# Redesigning a minibinder against a Bacillota ACT domain-containing protein

An exposed strand edge poses a double chemical problem: its backbone offers hydrogen bonds that demand precise alignment, while the side chains around it mix greasy surface with polar and charged groups. A 64-residue minibinder meets such a site on this target, an ACT domain-containing protein from Bacillota.

Target sequence: MLLKQISVFAENRRGAIMDITGVLFNAGVNLRAISIADTTDFGVVRLIVDKRKEALTALRENGMTVKETDVVALAVDDTPGAFHNALKALTESGIMVEYSYGFVSPIGEGATIILKCDDQEKALGCLTAKGFKLLTADDVKF

Starting binder sequence: MRKVSARFSERPVRINGKDYKQVTATFRYDGVPLELSALQDADGSSAEAQRKLLRIFRRLARIN

Predicted structure:
């Protein structure tokens, strides 16, 4: 099952990130992960949240340009080479990774890796068949 | 032992009304960039977060 990432297209200006997180806070939405893909003039802020529909509504009502993107969420723990093995499996299946980002657990050394591939459904099938642990929307609600 | 190249950055973020520092390491692995992030207290040291991110990446990439 693919996870939905929210992409916010923001001007590269002081306070843009705080505006986004402020909107989410005021809407009662918990931010689970944030990644900023910077350019010189324009930024894409990538969000994983617990209440996706509420987040989209709040961000749009505050005049922000947002899109949803299907992503794969890979749960990794103490397994050595988990990222290496995932990339190998994807490459062997002819799948290209467009970007990846992760956030580490505050306790222990586990992490969640977000992958955006050129063919997300094929990537999901490939990694599932290889026995990787994938997170769903229910996993991020806690 | 393979050399690990990382670019570090820091960015203030506010989550649930609290200020944090997001420490981010961007790694290159077989031509694929991987960005790993950890939260720190807004006035905390980034060095410990940077070391944790390097350690976790080495394990995930199987680099000793």
């Amino acid at each position: 099952m693919l996870l939905k990432q929210i992409s916010v297209f923001a001007e590269n200006r002081r306070g843009a990130i705080m505006d986004i997180t402020g909107v989410l806070f005021n809407a009662g939405v918990n931010l689970r992960a944030i990644s900023i893909a910077d350019t010189t003039d324009f930024g894409v802020v990538r969000l994983i949240v617990d209440k996706r529909k509420e987040a989209l509504t709040a961000l749009r009502e505050n005049g922000m340009t947002v899109k949803e993107t299907d992503v794969v969420a890979l749960a990794v723990d103490d397994t050595p080479g988990a990222f290496h093995n995932a990339l190998k499996a994807l490459t062997e299946s002819g799948i290209m990774v467009e970007y990846s980002y992760g956030f580490v657990s505050p306790i222990g050394e586990g992490a969640t890796i977000i992958l955006k591939c050129d063919d997300q459904e094929k990537a999901l099938g490939c990694l599932t068949a290889k026995g990787f642990k994938l997170l769903t929307a229910d996993d991020v609600k806690f | 032992m393979r050399k690990v190249s990382a670019r570090f950055s820091e960015r203030p973020v506010r989550i649930n009304g609290k200020d944090y520092k997001q420490v981010t390491a961007t790694f290159r692995y077989d031509g694929v960039p991987l960005e790993l992030s950890a939260l720190q207290d807004a006035d905390g040291s980034s060095a410990e977060a940077q070391r944790k991110l390097l350690r976790i990446f080495r394990r995930l990439a199987r680099i000793n």

At the start, the binder's third strand pairs with target S100, G102 and V104. Its first strand lies against target M18, L31 and I36, and its helix reaches target V76, V104 and E109.

All structures here are predicted, and every outcome is computed from their interfaces rather than measured. Each design is compared with the parent sequence, the best one so far. Residues belong to the binder unless marked as the target's.

## 1. V13A, S37A, K52M

With V13A, S37A and K52M, the design ranks lower, so the parent sequence stays. In the helix, K52 donates hydrogen bonds to the backbone of target S105 and G108, which methionine cannot do. R55 also loses its salt bridge to target E109. These losses may outweigh the new contact between A37, on the third strand, and target F103. A13 only grazes target M18.

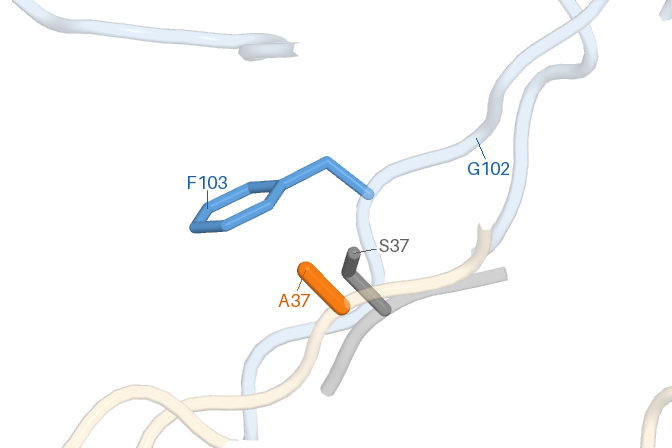
S37A beside target G102 and F103, with the old side chain in gray, the new one in orange and target residues in blue. Here and below, any dashes link polar atoms that lie close in one sampled model; some don't hold up in repeat predictions, and the text doesn't count them.

## 2. R11Y, S37A

Pairing R11Y with S37A makes the modelled interaction stronger, and both carry forward. On the first strand, Y11 gives up arginine's salt bridge to target D38 but covers target I17 as well as I36. A37 keeps the backbone pairing and rests against target F103. Added nonpolar burial is a plausible cause, though neither substitution is tested alone.

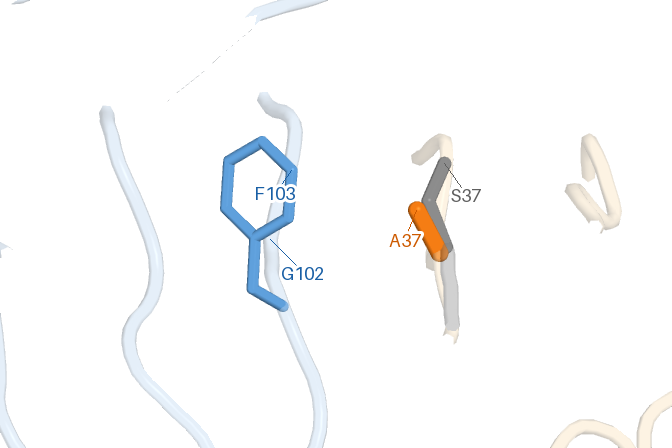
S37A with target G102 and F103.

## 3. I15L, R59Q

I15L and R59Q are predicted to destabilize the complex and are dropped. Neutral, shorter Q59 keeps the helix's backbone bond to target G81 but loses the salt bridge to target E109 and the packing against target D78 and P80. On the first strand, L15 loses isoleucine's contacts with target L31 and F142. Either loss could matter.

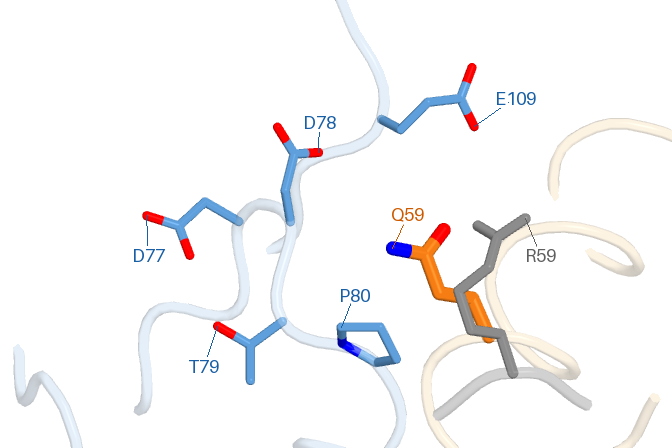
R59Q among target D77, D78, T79, P80 and E109.

## 4. P12Y, Y29H, E35Q

The design carrying P12Y, Y29H and E35Q is superior by the score and becomes the parent sequence. On the pairing strand, Q35 adds a hydrogen bond to the backbone of target I36, perhaps because an amide can donate where a carboxylate only accepts. On the second strand, H29 keeps tyrosine's hydrogen bond to target H84 but no longer reaches target L87. Y12, like proline, only brushes target I17 and M18. The credit belongs to the group.

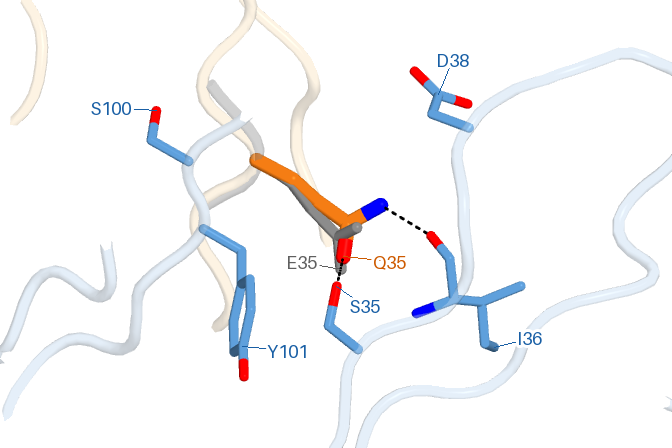
E35Q near target S35, I36, D38, S100 and Y101.

## 5. K52V, L60H

The modelled interaction gets weaker with K52V and L60H, and neither is kept. V52 cannot supply lysine's hydrogen bonds to target S105 and G108. Near the helix end, H60 still meets target V76 and finds new polar partners in the target backbone, but its main-chain bond to target A82 disappears. The new bonds may not repay the cost of burying a polar ring.

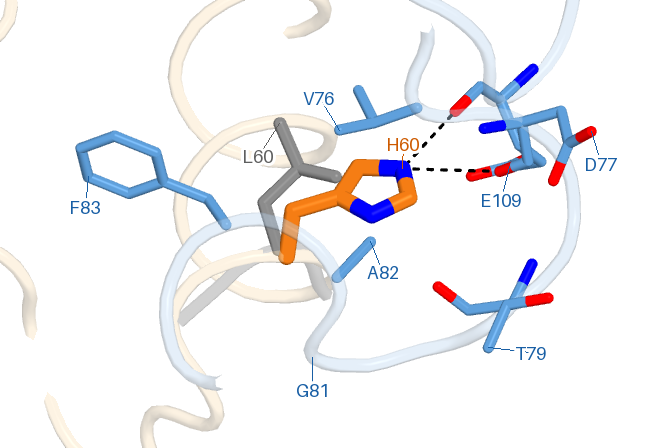
L60H amid target V76, D77, T79, A82, F83 and E109.

## 6. R14Y, A47E

R14Y and A47E are predicted to stabilize the complex, and both join the parent sequence. Arginine only skims target M18 and T21, whereas Y14 lies against both and against target F25. A broad ring on the first strand seems to suit this largely nonpolar helix face. Position 47 has no lasting target contact before or after, although an indirect effect is possible.

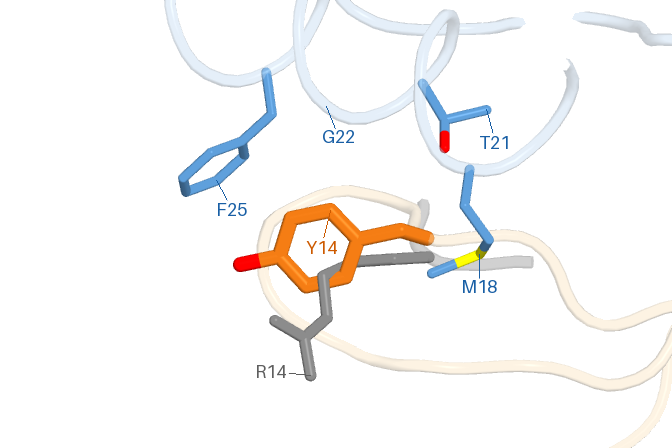
R14Y facing target M18, T21, G22 and F25.

## 7. R7L, V32I, A61L

Combining R7L, V32I and A61L gives a design that is inferior by the score and is set aside. L7 removes a first-strand salt bridge to target D38, and I32, on the third strand, keeps target V97 but loses target L87. L61 reaches target F83 while H29 loses its hold on target F83 and H84, suggesting that the larger side chains crowd this corner.

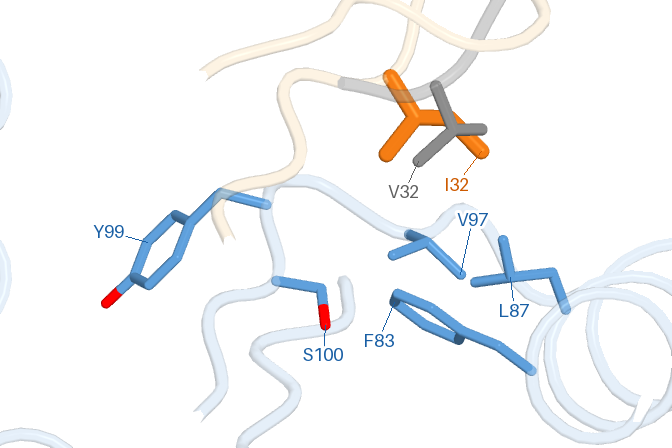
V32I with target F83, L87, V97, Y99 and S100.

## 8. I56M, A61L, R62A

I56M, A61L and R62A together rank far lower, leaving the parent sequence unchanged. L61, at the helix end, settles against target F83 and H84, and H29 again loses its packing there, which supports competition for one surface. M56 keeps target V104 but loses target E109. Loop position 62 has only glancing contacts either way.

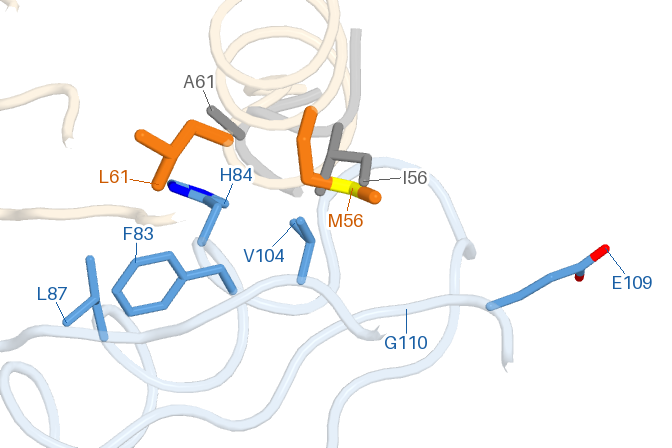
I56M and A61L near target F83, H84, L87, V104 and E109.

## 9. N16E, L60F

With N16E and L60F, the modelled interaction gets much weaker, and both are discarded. F60 adds contacts with target F83, G110 and A111 but loses the backbone bond to target A82. Farther away, Y11 leaves target I17 and R7 loses its salt bridge to target D38, so the bulky ring may shift the whole binder. Loop residue 16 stays peripheral.

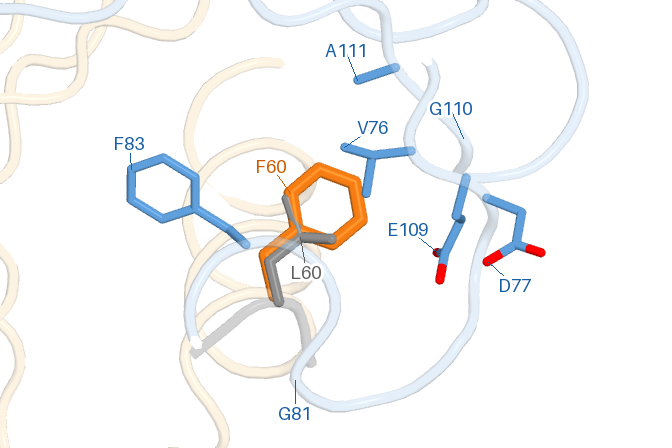
L60F among target V76, F83, G110 and A111.

## 10. I15L, A38I, R55Y

I15L, A38I and R55Y are predicted to destabilize the complex greatly, so none is retained. Tyrosine cannot replace the salt bridge from helix residue R55 to target E109. L15 loses target F142, and I38, despite its size, finds no stable partner from the third strand. The design appears to surrender a charge pair with little burial in return.

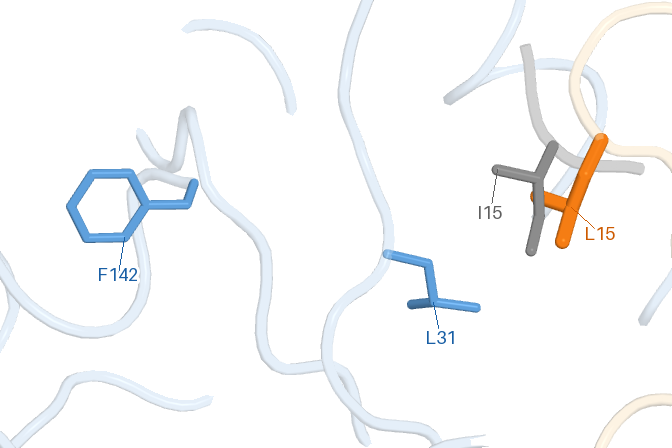
I15L with target L31 and F142.

## 11. G17I, L60M

The design with G17I and L60M is far inferior by the score and is dropped. M60 keeps leucine's backbone bonds and its contact with target V76, and adds target I113. Binder residue 17 still only grazes target F25. The contacts do not explain so large a fall. Replacing a loop glycine may strain the binder, or flexible methionine may cost more to hold in place.

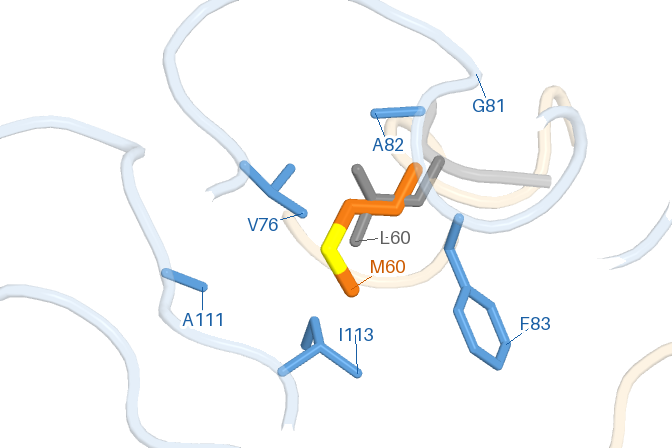
L60M beside target V76, A82, F83, A111 and I113.

## 12. N16L, H29F

N16L with H29F ranks much lower, and the parent sequence stands. F29 lies against target F83, H84 and L87 but cannot make the hydrogen bond to target H84 that both tyrosine and histidine provide. That bond may be worth more than extra packing. L16 hardly engages the target, and a greasy side chain on this loop could carry its own cost.

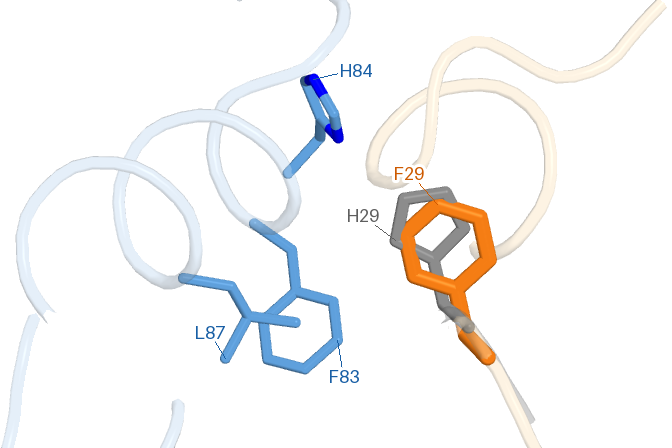
H29F facing target F83, H84 and L87.

## 13. L53A, R59K, R62Q

The modelled interaction becomes far weaker with L53A, R59K and R62Q, so all are discarded. In the helix, A53 is too short to keep leucine's contact with target V104. K59 preserves the charge yet loses the salt bridge to target E109 and the hydrogen bonds to the backbone of target D77 and E109. Closer contact between Q62 and target G81 evidently does not compensate.

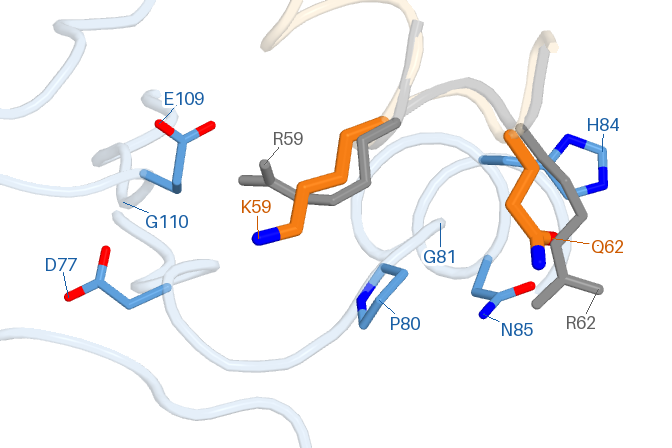
R59K and R62Q near target D77, P80, G81, N85 and E109.

## 14. Q22L, I56V

Q22L and I56V rank higher, giving a new parent sequence. On the second strand, L22 trades a hydrogen bond to the backbone of target I34 for packing against target I34 and F103, nonpolar partners that plausibly suit leucine. V56 keeps target V104 while releasing target E109, so that contact appears dispensable. Elsewhere, Y12 gains a backbone bond to target M18, and R7 loses its salt bridge to target D38.

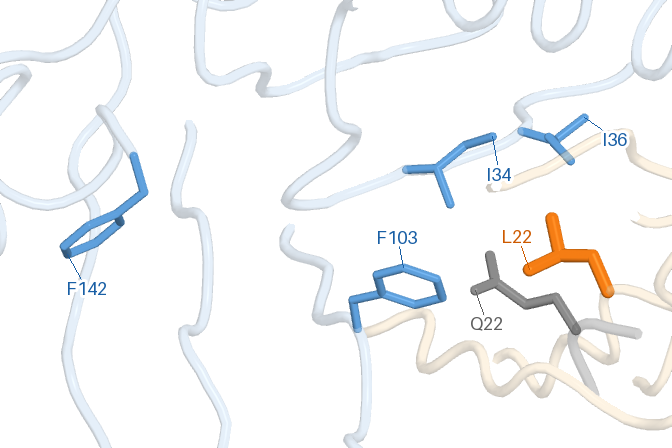
Q22L among target I34, I36, F103 and F142.

## 15. L39F, R59K

L39F and R59K are predicted to destabilize the complex and are not kept. F39, on the third strand, reaches target F142 in addition to F103. K59, however, loses the salt bridge that arginine now makes with target D78. Lysine again fails to reproduce arginine's polar contacts, possibly because it lacks the reach and broad donor surface of a guanidinium group.

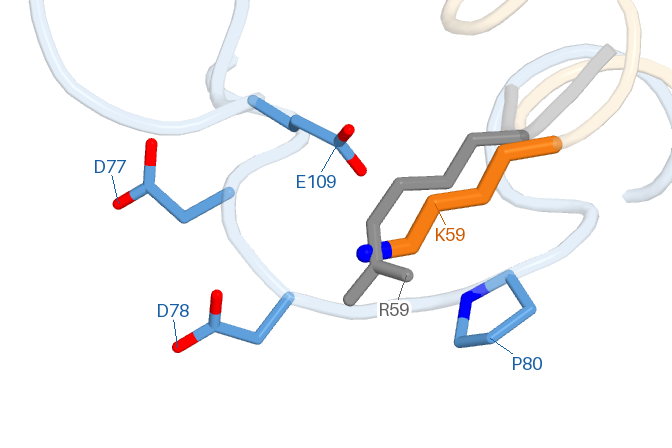
R59K with target D77, D78, P80 and E109.

## 16. Y14R, L36H

Y14R and L36H make the design markedly inferior by the score, so the parent sequence remains. R14 keeps a backbone bond to target T21 but gives up the ring's packing on target M18, G22 and F25. In the pairing strand, polar H36 loses target V104, and neighboring A37 loses its backbone bond to target G102. Disturbing both regions may account for the large drop.

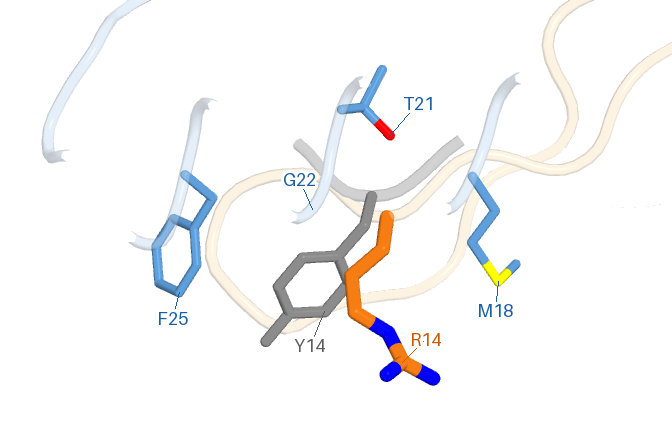
Y14R facing target M18, T21, G22 and F25.

## 17. V13L, D30M

With V13L and D30M, the ranking is essentially unchanged, and the parent sequence is kept. On the first strand, L13 extends from target T21 to target I17 and I34, while loop residue M30 meets target H84 and L87. Meanwhile L22 loses target F103, L34 loses target I113, and Y12 loses its bond to target M18. Gains and losses may simply cancel.

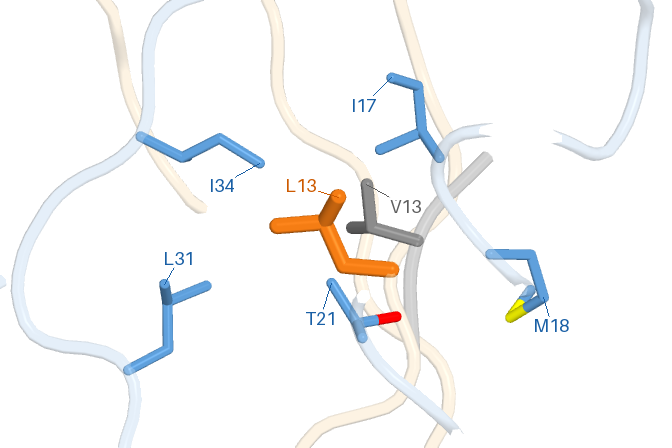
V13L near target I17, M18, T21, L31 and I34.

## 18. K52R, V56W

K52R and V56W weaken the modelled interaction, and neither carries forward. R52 loses lysine's hydrogen bonds to the backbone of target S105 and P106. W56 adds contacts with target G110 and A111, but L36 comes away from target V104. The large indole may disturb how the helix and strand share that residue.

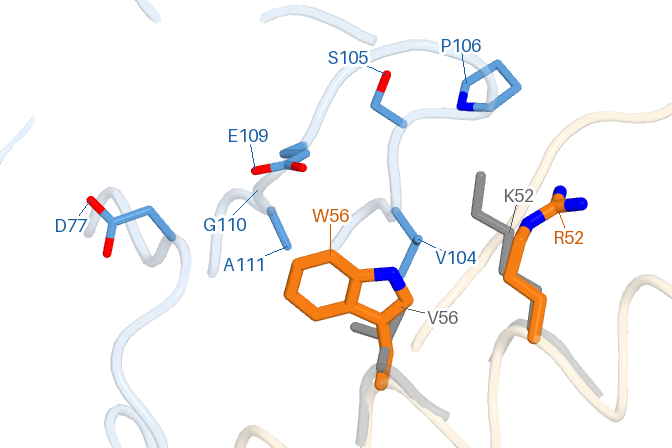
V56W and K52R beside target V104, S105, P106, G110 and A111.

## The resulting sequence

Design 14 is the best overall. It carries R11Y, P12Y, R14Y, Q22L, Y29H, E35Q, S37A, A47E and I56V, ranks far higher than the start, and has a confidently predicted interface.

Final binder sequence: MRKVSARFSEYYVYINGKDYKLVTATFRHDGVPLQLAALQDADGSSEEAQRKLLRVFRRLARIN

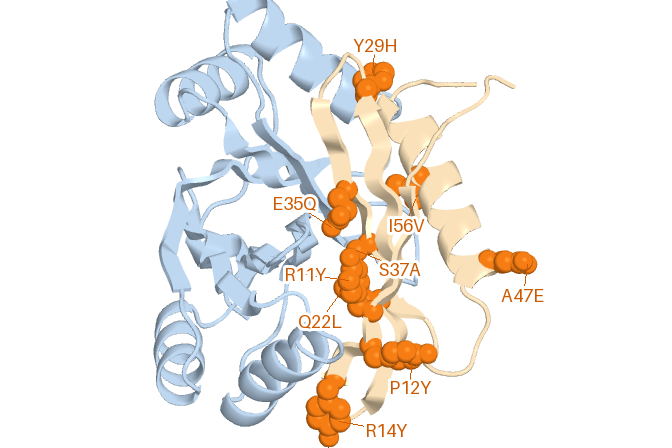
The final complex, with the target in pale blue, the binder in pale orange and side chains that differ from the start as orange spheres.

## What this target wants from a binder

The predictions favor a central strand, binder positions 33 to 37, whose backbone pairs with target S100, G102 and V104. Along it they favor nonpolar L34 and L36, an amide at 35 for target S35 and I36, and alanine at 37 against target F103. On one flank, the preferred residues are tyrosines at 11 and 14, covering target I17, M18 and F25, and leucine at 22, bridging target I34 and F103. On the other, position 29 appears to need a ring that can hydrogen-bond to target H84.

In the helix, the models favor K52 for the target backbone near S105, L53 and a compact branched residue at 56 for target V104, R59 for target D78 or E109, and L60 for target V76.

The predictions argue against histidine, phenylalanine or methionine at 60, leucine at 15 or 61, and even charge-preserving swaps at 52 and 59. Because substitutions come in groups, each of these preferences is an inference. Overall, the models tend to reward added packing when it leaves the strand pairing and the polar anchors at 29, 52 and 59 in place.